Designing an antibody Fv against Colletotrichum kinesin light chain 3

The target is kinesin light chain 3 from Colletotrichum, possibly a single domain, and its residues carry no prefix: MHRQTLELKEKVLGLENPSTLASMNNLALVLDSQGKYEEAEQMHRQTLELKEKLLGPNHPSTIITRRNLQASLKFVCLFYI

The starting Fv has heavy (H:) and light (L:) chains, each numbered sequentially: VH: QVQLLESGAELARPGASVKLSCKASGYTFTDYATQWVRQRPGQGLEWIGAINPRNGKTRYSQKFKGKATLTADTSSSTASMQLSSLASEDSAVYYCARNLFSMDYWGQGTSVTVSS VL: DIQMTQSPSSLSASLGGKVTITCKANQDISKKVAWYQHKPGKGPRLLIYYASSLMSGISSRFSGSGSGRDYSFSISNLEPEDAATYYCLQYVKYPRTFGGGTKLEIK

The two are predicted to dock like this:
Amino acid sequence: MHRQTLELKEKVLGLENPSTLASMNNLALVLDSQGKYEEAEQMHRQTLELKEKLLGPNHPSTIITRRNLQASLKFVCLFYI
Amino acid sequence: QVQLLESGAELARPGASVKLSCKASGYTFTDYATQWVRQRPGQGLEWIGAINPRNGKTRYSQKFKGKATLTADTSSSTASMQLSSLASEDSAVYYCARNLFSMDYWGQGTSVTVSS
Amino acid sequence: DIQMTQSPSSLSASLGGKVTITCKANQDISKKVAWYQHKPGKGPRLLIYYASSLMSGISSRFSGSGSGRDYSFSISNLEPEDAATYYCLQYVKYPRTFGGGTKLEIK
Repeated sequence: MHRQTLELKEKVLGLENPSTLASMNNLALVLDSQGKYEEAEQMHRQTLELKEKLLGPNHPSTIITRRNLQASLKFVCLFYI
Repeated sequence: QVQLLESGAELARPGASVKLSCKASGYTFTDYATQWVRQRPGQGLEWIGAINPRNGKTRYSQKFKGKATLTADTSSSTASMQLSSLASEDSAVYYCARNLFSMDYWGQGTSVTVSS
Repeated sequence: DIQMTQSPSSLSASLGGKVTITCKANQDISKKVAWYQHKPGKGPRLLIYYASSLMSGISSRFSGSGSGRDYSFSISNLEPEDAATYYCLQYVKYPRTFGGGTKLEIK
């Protein structure tokens, strides 16, 4: 459901649209909560790249996404062993 | 404030074993893998292996299987590496590092000298 | 195992100049490359991850780029403190593998 909604928003609104970015954030948080850390990491990384471009690296929303990416990454790396 | 404090320099004879320690502070030890790297004199960095402190699972470079044994003690937040059957080629500086996505914080290094 | 071929093995440059170091992998590493600075008597320092992402607190004089198998690392406006040995590292697969290193001297 979240993934299909995101795909439609990307197609219709584009990746840089605020609604698309909000859907990306929501999907990544759901993936984290399900323990799907690799998928969450990929989504957080894509979102972070867009937020750094559009909002800058020090914008509060960008900082939150960077923090969420780091949280997912540590578990990806820990459990990949 | 993340810190990895490595044990002191070791002088050993051929055939002996040594155990190097790496005490973590400033972060939750069980949330990160600990990795080990060495540098022989005049050489580059070589990856040795990694340990998951939650479950004790390890991964080794093929070169170091049978040479290095990684352990972790969660009660003291300490990772350890035992090097066995020491030879002169094991003389090196040994580093531990915290792994986020790559090794983001490193210890200061422990020198191991094996003399015949 | 993934082999990282780092070039050059050494170089010398003047203060205020710019240097570029390259690493080539023998297979696609999907930007999972890190760049380290290593000075004698200290642990290595992570400068750049994911090919181009700068670590917090690292000067923007350091930069990285690349994709696929081919990656570059540059230092602009060279300072005396930049004298060190630099390494790339792939972190896409185990075992982790470093490039051979580049010793940078500042004249």

All structures and binding outcomes here are computed predictions, and none comes from an assay.

Trial 1. We begin with L:p.Tyr50Gln, which is predicted to bind worse than the starting design, our incumbent. In CDR-L2, L:Tyr50 rests against the target's Arg45, whereas the variant cannot be placed reliably. An aromatic ring offers arginine a broad face that glutamine probably cannot match.

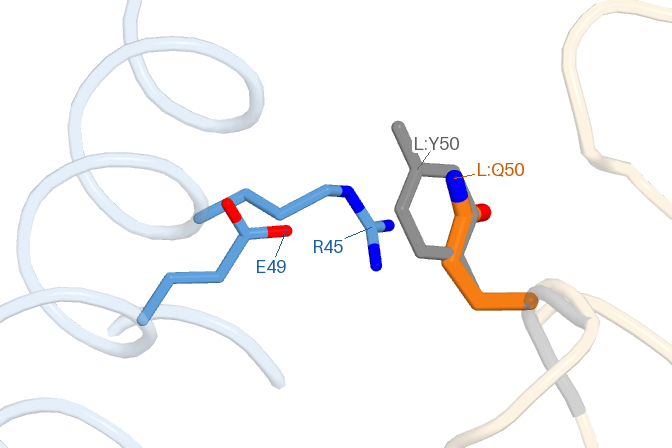
L:p.Tyr50Gln is overlaid on the earlier pose near Arg45 and Glu49, with the old side chain gray, the new one orange and target residues blue. These views use one predicted model apiece and draw its polar contacts as dashes; the text counts only contacts that most of the models share.

Trial 2. Together, H:p.Asp31Ser and H:p.Asn52Thr give a poorer predicted binder. H:Asp31 in CDR-H1 forms a salt bridge with Lys74, while H:Asn52 in CDR-H2 touches Leu78 and hydrogen-bonds to its backbone. The variant has no dependable pose. Serine lacks the charge and threonine the amide, and either loss could matter.

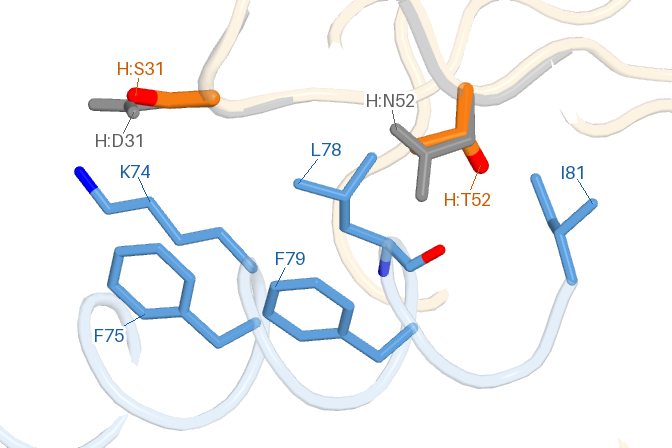
H:p.Asp31Ser and H:p.Asn52Thr are overlaid on the earlier pose near Lys74, Leu78 and Phe79.

Trial 3. With H:p.Lys57Tyr, predicted binding is about unchanged, so the incumbent stays. Both side chains lie against Ile81 from CDR-H2. Elsewhere, H:Arg59 gains a hydrogen bond to the Ile81 backbone and H:Phe101 reaches Gln70, while L:Tyr94 leaves Tyr80. These changes may simply cancel.

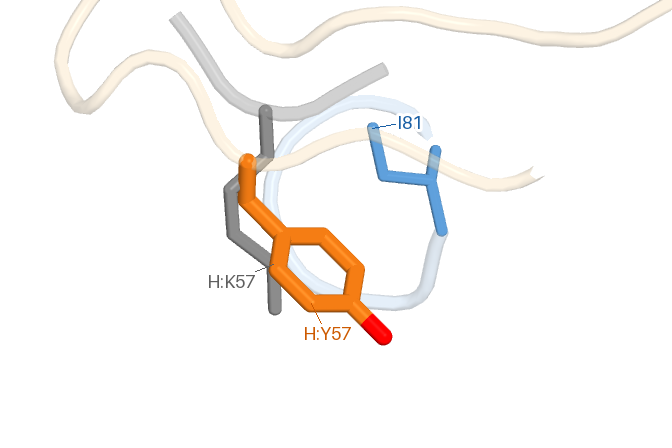
H:p.Lys57Tyr is shown beside Ile81.

Trial 4. Next comes H:p.Arg54Met, which is inferior by the score. This CDR-H2 arginine leans on Leu78. Methionine might seem a natural partner for leucine, yet the model finds no convincing pose, and that one contact does not explain why.

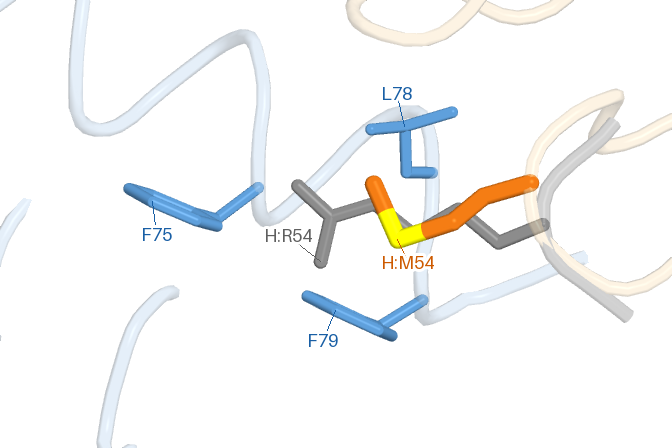
H:p.Arg54Met is shown with Phe75, Leu78 and Phe79.

Trial 5. The replacement H:p.Arg59Phe is predicted to bind worse. H:Arg59, also in CDR-H2, packs against Ile81. A phenyl ring could in principle do the same, but in this background the placement becomes uncertain, for reasons the contacts do not reveal.

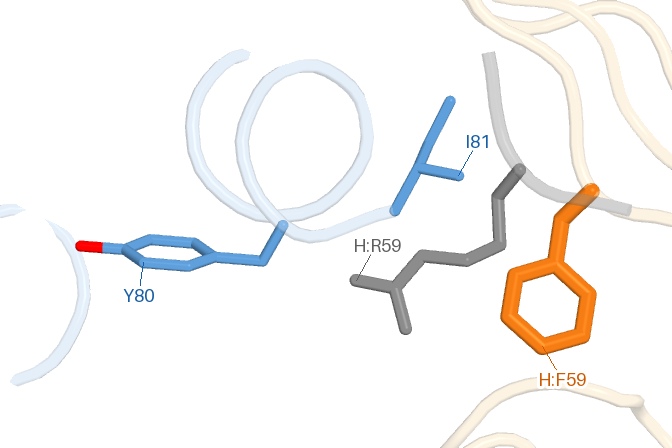
H:p.Arg59Phe is shown near Tyr80 and Ile81.

Trial 6. For L:p.Val92Leu, the score is essentially level, and we keep the incumbent. The CDR-L3 valine only grazes Tyr80, and leucine makes no lasting contact. So peripheral a side chain probably has little to contribute.

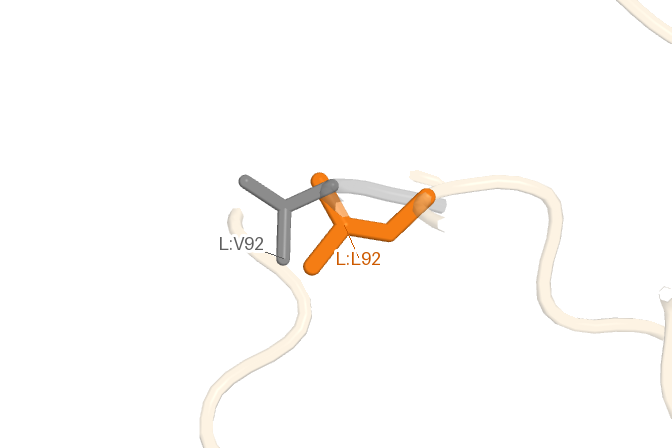
L:p.Val92Leu is shown with no target residue near enough to draw.

Trial 7. Pairing H:p.Arg59Phe with H:p.Leu100Phe gives a better predicted binder, and both replacements enter the incumbent. H:Phe59 keeps the contact with Ile81. In CDR-H3, H:Leu100 lies against Gln70 and Lys74, whereas H:Phe100 only brushes Glu41, Leu73 and Cys77. The pose shifts: H:Tyr32 moves from Lys74 to Cys77, H:Ala33 forms a backbone-to-backbone hydrogen bond with Cys77, and H:Pro53 meets Leu78. Meanwhile L:Tyr50 leaves Arg45 and L:Tyr94 leaves Tyr80. The gain may come from this new seating on the end of the target helix. Since H:Phe59 alone is unfavorable, H:Phe100 appears necessary here, but we have not seen it work alone.

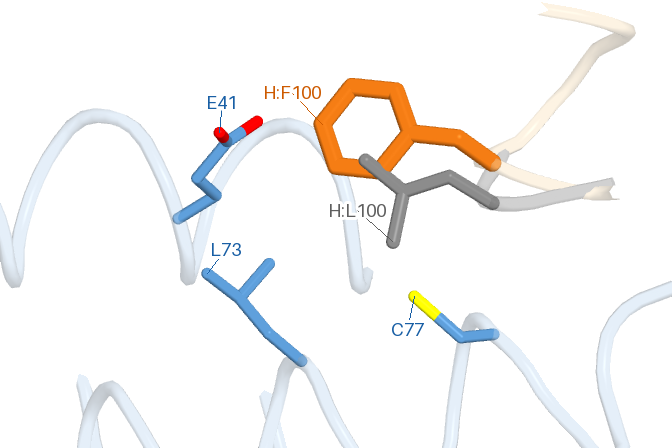
H:p.Leu100Phe is shown with Glu41, Leu73 and Cys77, the old binder overlaid on the new pose.

Trial 8. Now take H:p.Phe101Trp, which is far inferior by the score. In the incumbent, this CDR-H3 ring nestles among Tyr37, Glu38, Glu41, Leu73, Val76 and Tyr80. With tryptophan, no reliable pose emerges. The larger indole may not fit a space bounded by so many neighbors.

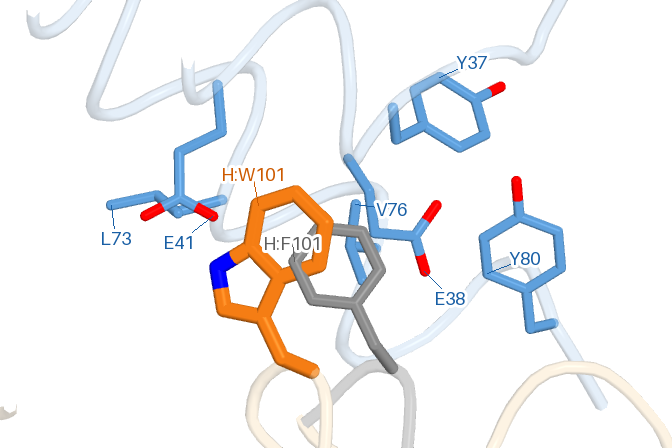
H:p.Phe101Trp is shown among Tyr37, Glu38, Glu41, Leu73, Val76 and Tyr80.

Trial 9. At the same position, H:p.Phe101Ile is predicted to bind much worse. Isoleucine is hydrophobic too, but smaller and branched, and again the placement is unresolved. Taken with tryptophan, this suggests that the site selects for the size and flat shape of phenylalanine.

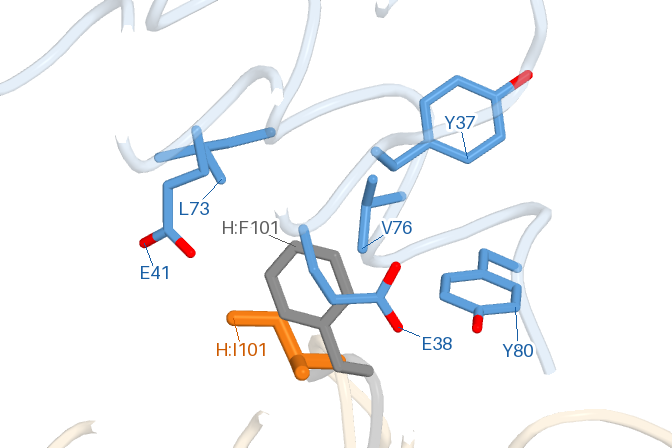
H:p.Phe101Ile is overlaid on the earlier pose among Tyr37, Glu38, Glu41, Leu73, Val76 and Tyr80.

Trial 10. Combining H:p.Pro53Met and H:p.Asn99Ile yields a much poorer predicted binder. H:Pro53 in CDR-H2 touches Leu78, and H:Asn99 in CDR-H3 hydrogen-bonds to the backbone of Val76, Cys77 and Tyr80. The variant lacks a trustworthy pose. Isoleucine's side chain cannot make those bonds, and removing proline may loosen its loop, but we cannot separate the effects.

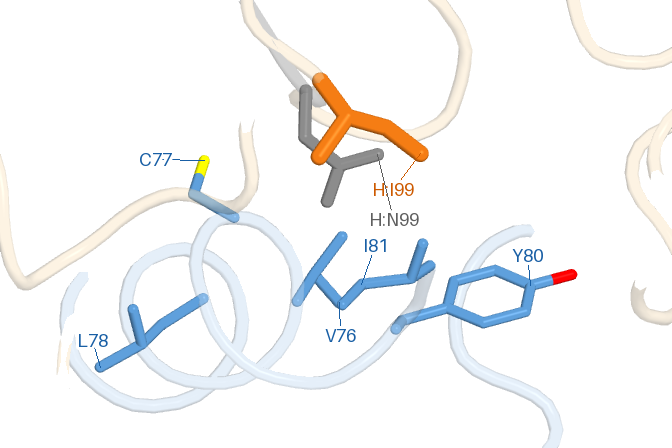
H:p.Asn99Ile is overlaid on the earlier pose near Val76, Cys77, Leu78, Tyr80 and Ile81.

Trial 11. The replacement L:p.Tyr91Met is far superior by the score and joins the incumbent. In CDR-L3, the tyrosine hydrogen-bonds to Glu38 and lies against Tyr80, while methionine merely skims Ile81. Elsewhere, H:Gln35 gains contact with Ile81 and H:Asp31 loses its salt bridge to Lys74. These contacts do not readily explain so large a gain. Perhaps a slimmer, flexible side chain lets the target's tail settle between the two chains.

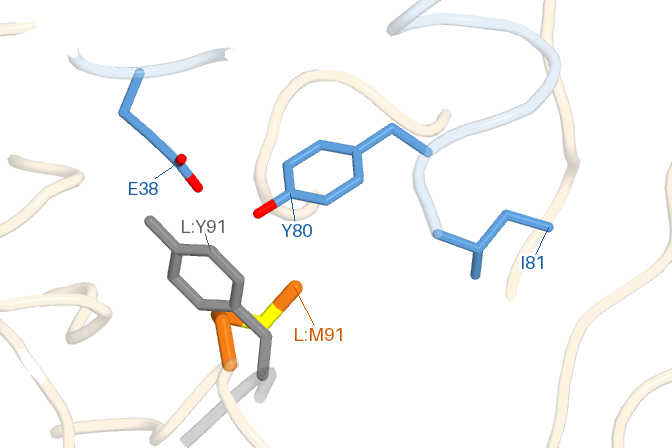
L:p.Tyr91Met is shown with Glu38, Tyr80 and Ile81.

Trial 12. With H:p.Asn99Phe, the design is predicted to bind far worse. The ring touches Cys77 and, like the asparagine, Ile81, but the hydrogen bonds to the target backbone disappear. The pose shifts, H:Asp31 and H:Tyr32 return to Lys74, and the hold of H:Tyr32 and H:Ala33 on Cys77 is lost, along with the H:Ala33 contact to Ile81. Regaining the Lys74 salt bridge does not compensate. Backbone groups at a helix end need polar partners, which an amide probably supplies here.

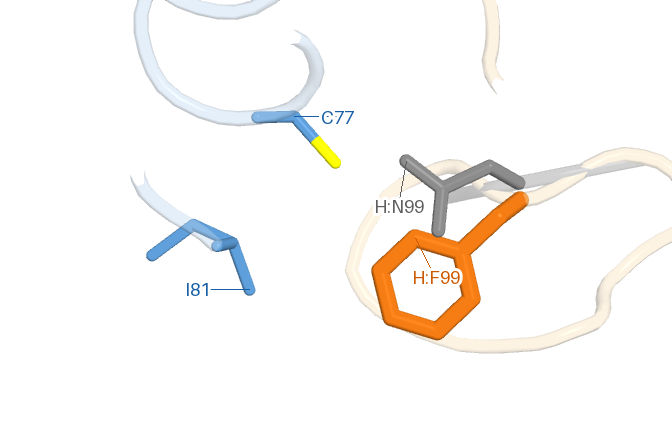
H:p.Asn99Phe is shown with Cys77 and Ile81, the old binder overlaid on the new pose.

Trial 13. Together, H:p.Asn99Phe and L:p.Lys32Arg are far inferior to the incumbent by the score. We see the same heavy-chain contact changes as in the previous trial. In CDR-L1, the hydrogen bond from L:Lys32 to Tyr80 gives way to a glancing arginine contact with Ile81. H:Phe99 alone already brings a large loss, so we can say only that arginine does not rescue it.

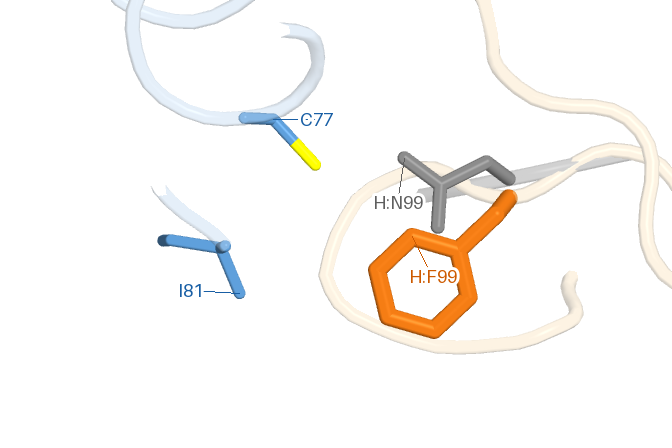
H:p.Asn99Phe is shown near Cys77 and Ile81, the old binder overlaid on this variant's pose.

Trial 14. We turn to L:p.Tyr94Trp, a much poorer predicted binder. This CDR-L3 tyrosine both packs against Ile81 and hydrogen-bonds to its backbone. Tryptophan leaves the pose in doubt, plausibly because it is bulkier and lacks the hydroxyl.

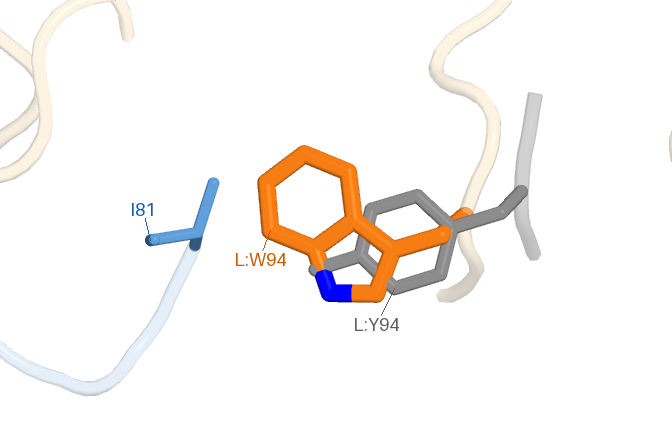
L:p.Tyr94Trp is overlaid on the earlier pose beside Ile81.

Trial 15. The pair H:p.Asn99Leu and L:p.Tyr50Thr is predicted to bind much worse. Leucine resembles asparagine in size but cannot replace its hydrogen bonds. Threonine removes a ring that now spans Glu38, Glu39 and Gln42. No credible pose results, and either replacement could be responsible, although every nonpolar replacement of H:Asn99 has accompanied a large predicted loss.

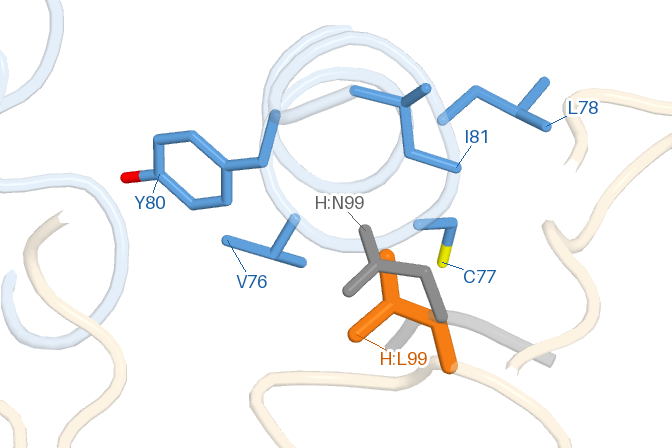
H:p.Asn99Leu is shown near Val76, Cys77, Leu78, Tyr80 and Ile81.

Trial 16. With H:p.Tyr32His and H:p.Phe100Ile, the design is far inferior by the score. H:Tyr32 in CDR-H1 rests on Cys77, while H:Phe100 lightly touches Glu41, Leu73 and Cys77. The variant cannot be positioned with confidence. Both rings may support the shifted pose, but their separate roles remain unknown.

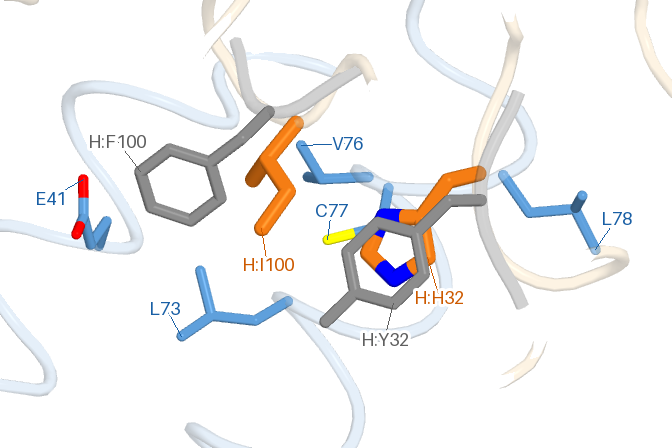
H:p.Phe100Ile and H:p.Tyr32His are overlaid on the earlier pose near Glu41, Leu73, Val76, Cys77 and Leu78.

The best design is therefore the incumbent from trial 11, carrying H:p.Arg59Phe, H:p.Leu100Phe and L:p.Tyr91Met. Its modelled interface is confident, and it is predicted to bind far better than the start.

Its sequence is: VH: QVQLLESGAELARPGASVKLSCKASGYTFTDYATQWVRQRPGQGLEWIGAINPRNGKTFYSQKFKGKATLTADTSSSTASMQLSSLASEDSAVYYCARNFFSMDYWGQGTSVTVSS VL: DIQMTQSPSSLSASLGGKVTITCKANQDISKKVAWYQHKPGKGPRLLIYYASSLMSGISSRFSGSGSGRDYSFSISNLEPEDAATYYCLQMVKYPRTFGGGTKLEIK

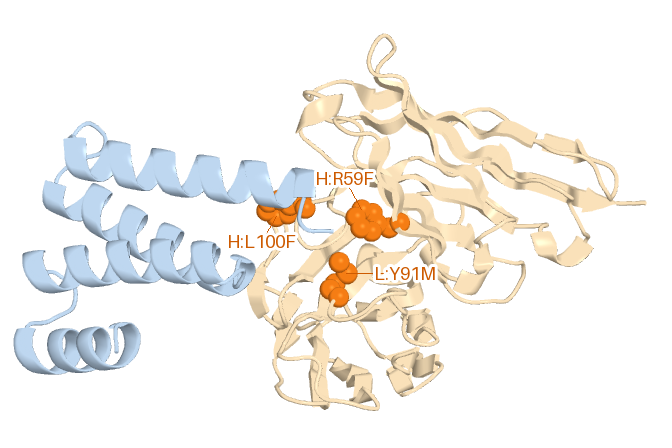
The whole final complex shows the target in pale blue, the binder in pale orange and the side chains that differ from the start as orange spheres.

So what does this target want? The predictions favor a binder that grips the helix end at Val76 to Leu78 and the tail at Tyr80 and Ile81. They favor phenylalanine at H:101, fitted between that region and the helix bearing Tyr37, Glu38 and Glu41. They also favor polar partners for the target backbone, notably the amide of H:Asn99 and the hydroxyl of L:Tyr94. In the model, H:Ala33, H:Asn52 and L:Arg96 add further bonds to that backbone.

Around this core, H:Tyr32 covers Cys77, H:Pro53 and H:Arg54 flank Leu78, L:Lys32 bonds to Tyr80, and L:Tyr49 and L:Tyr50 meet the acidic helix. The predictions prefer flexible methionine to tyrosine at L:91, and support H:Phe59 only in company with H:Phe100. They argue against resizing H:Phe101, making H:Asn99 nonpolar, enlarging L:Tyr94, or giving up the backbone bonds around Cys77 for a salt bridge to Lys74.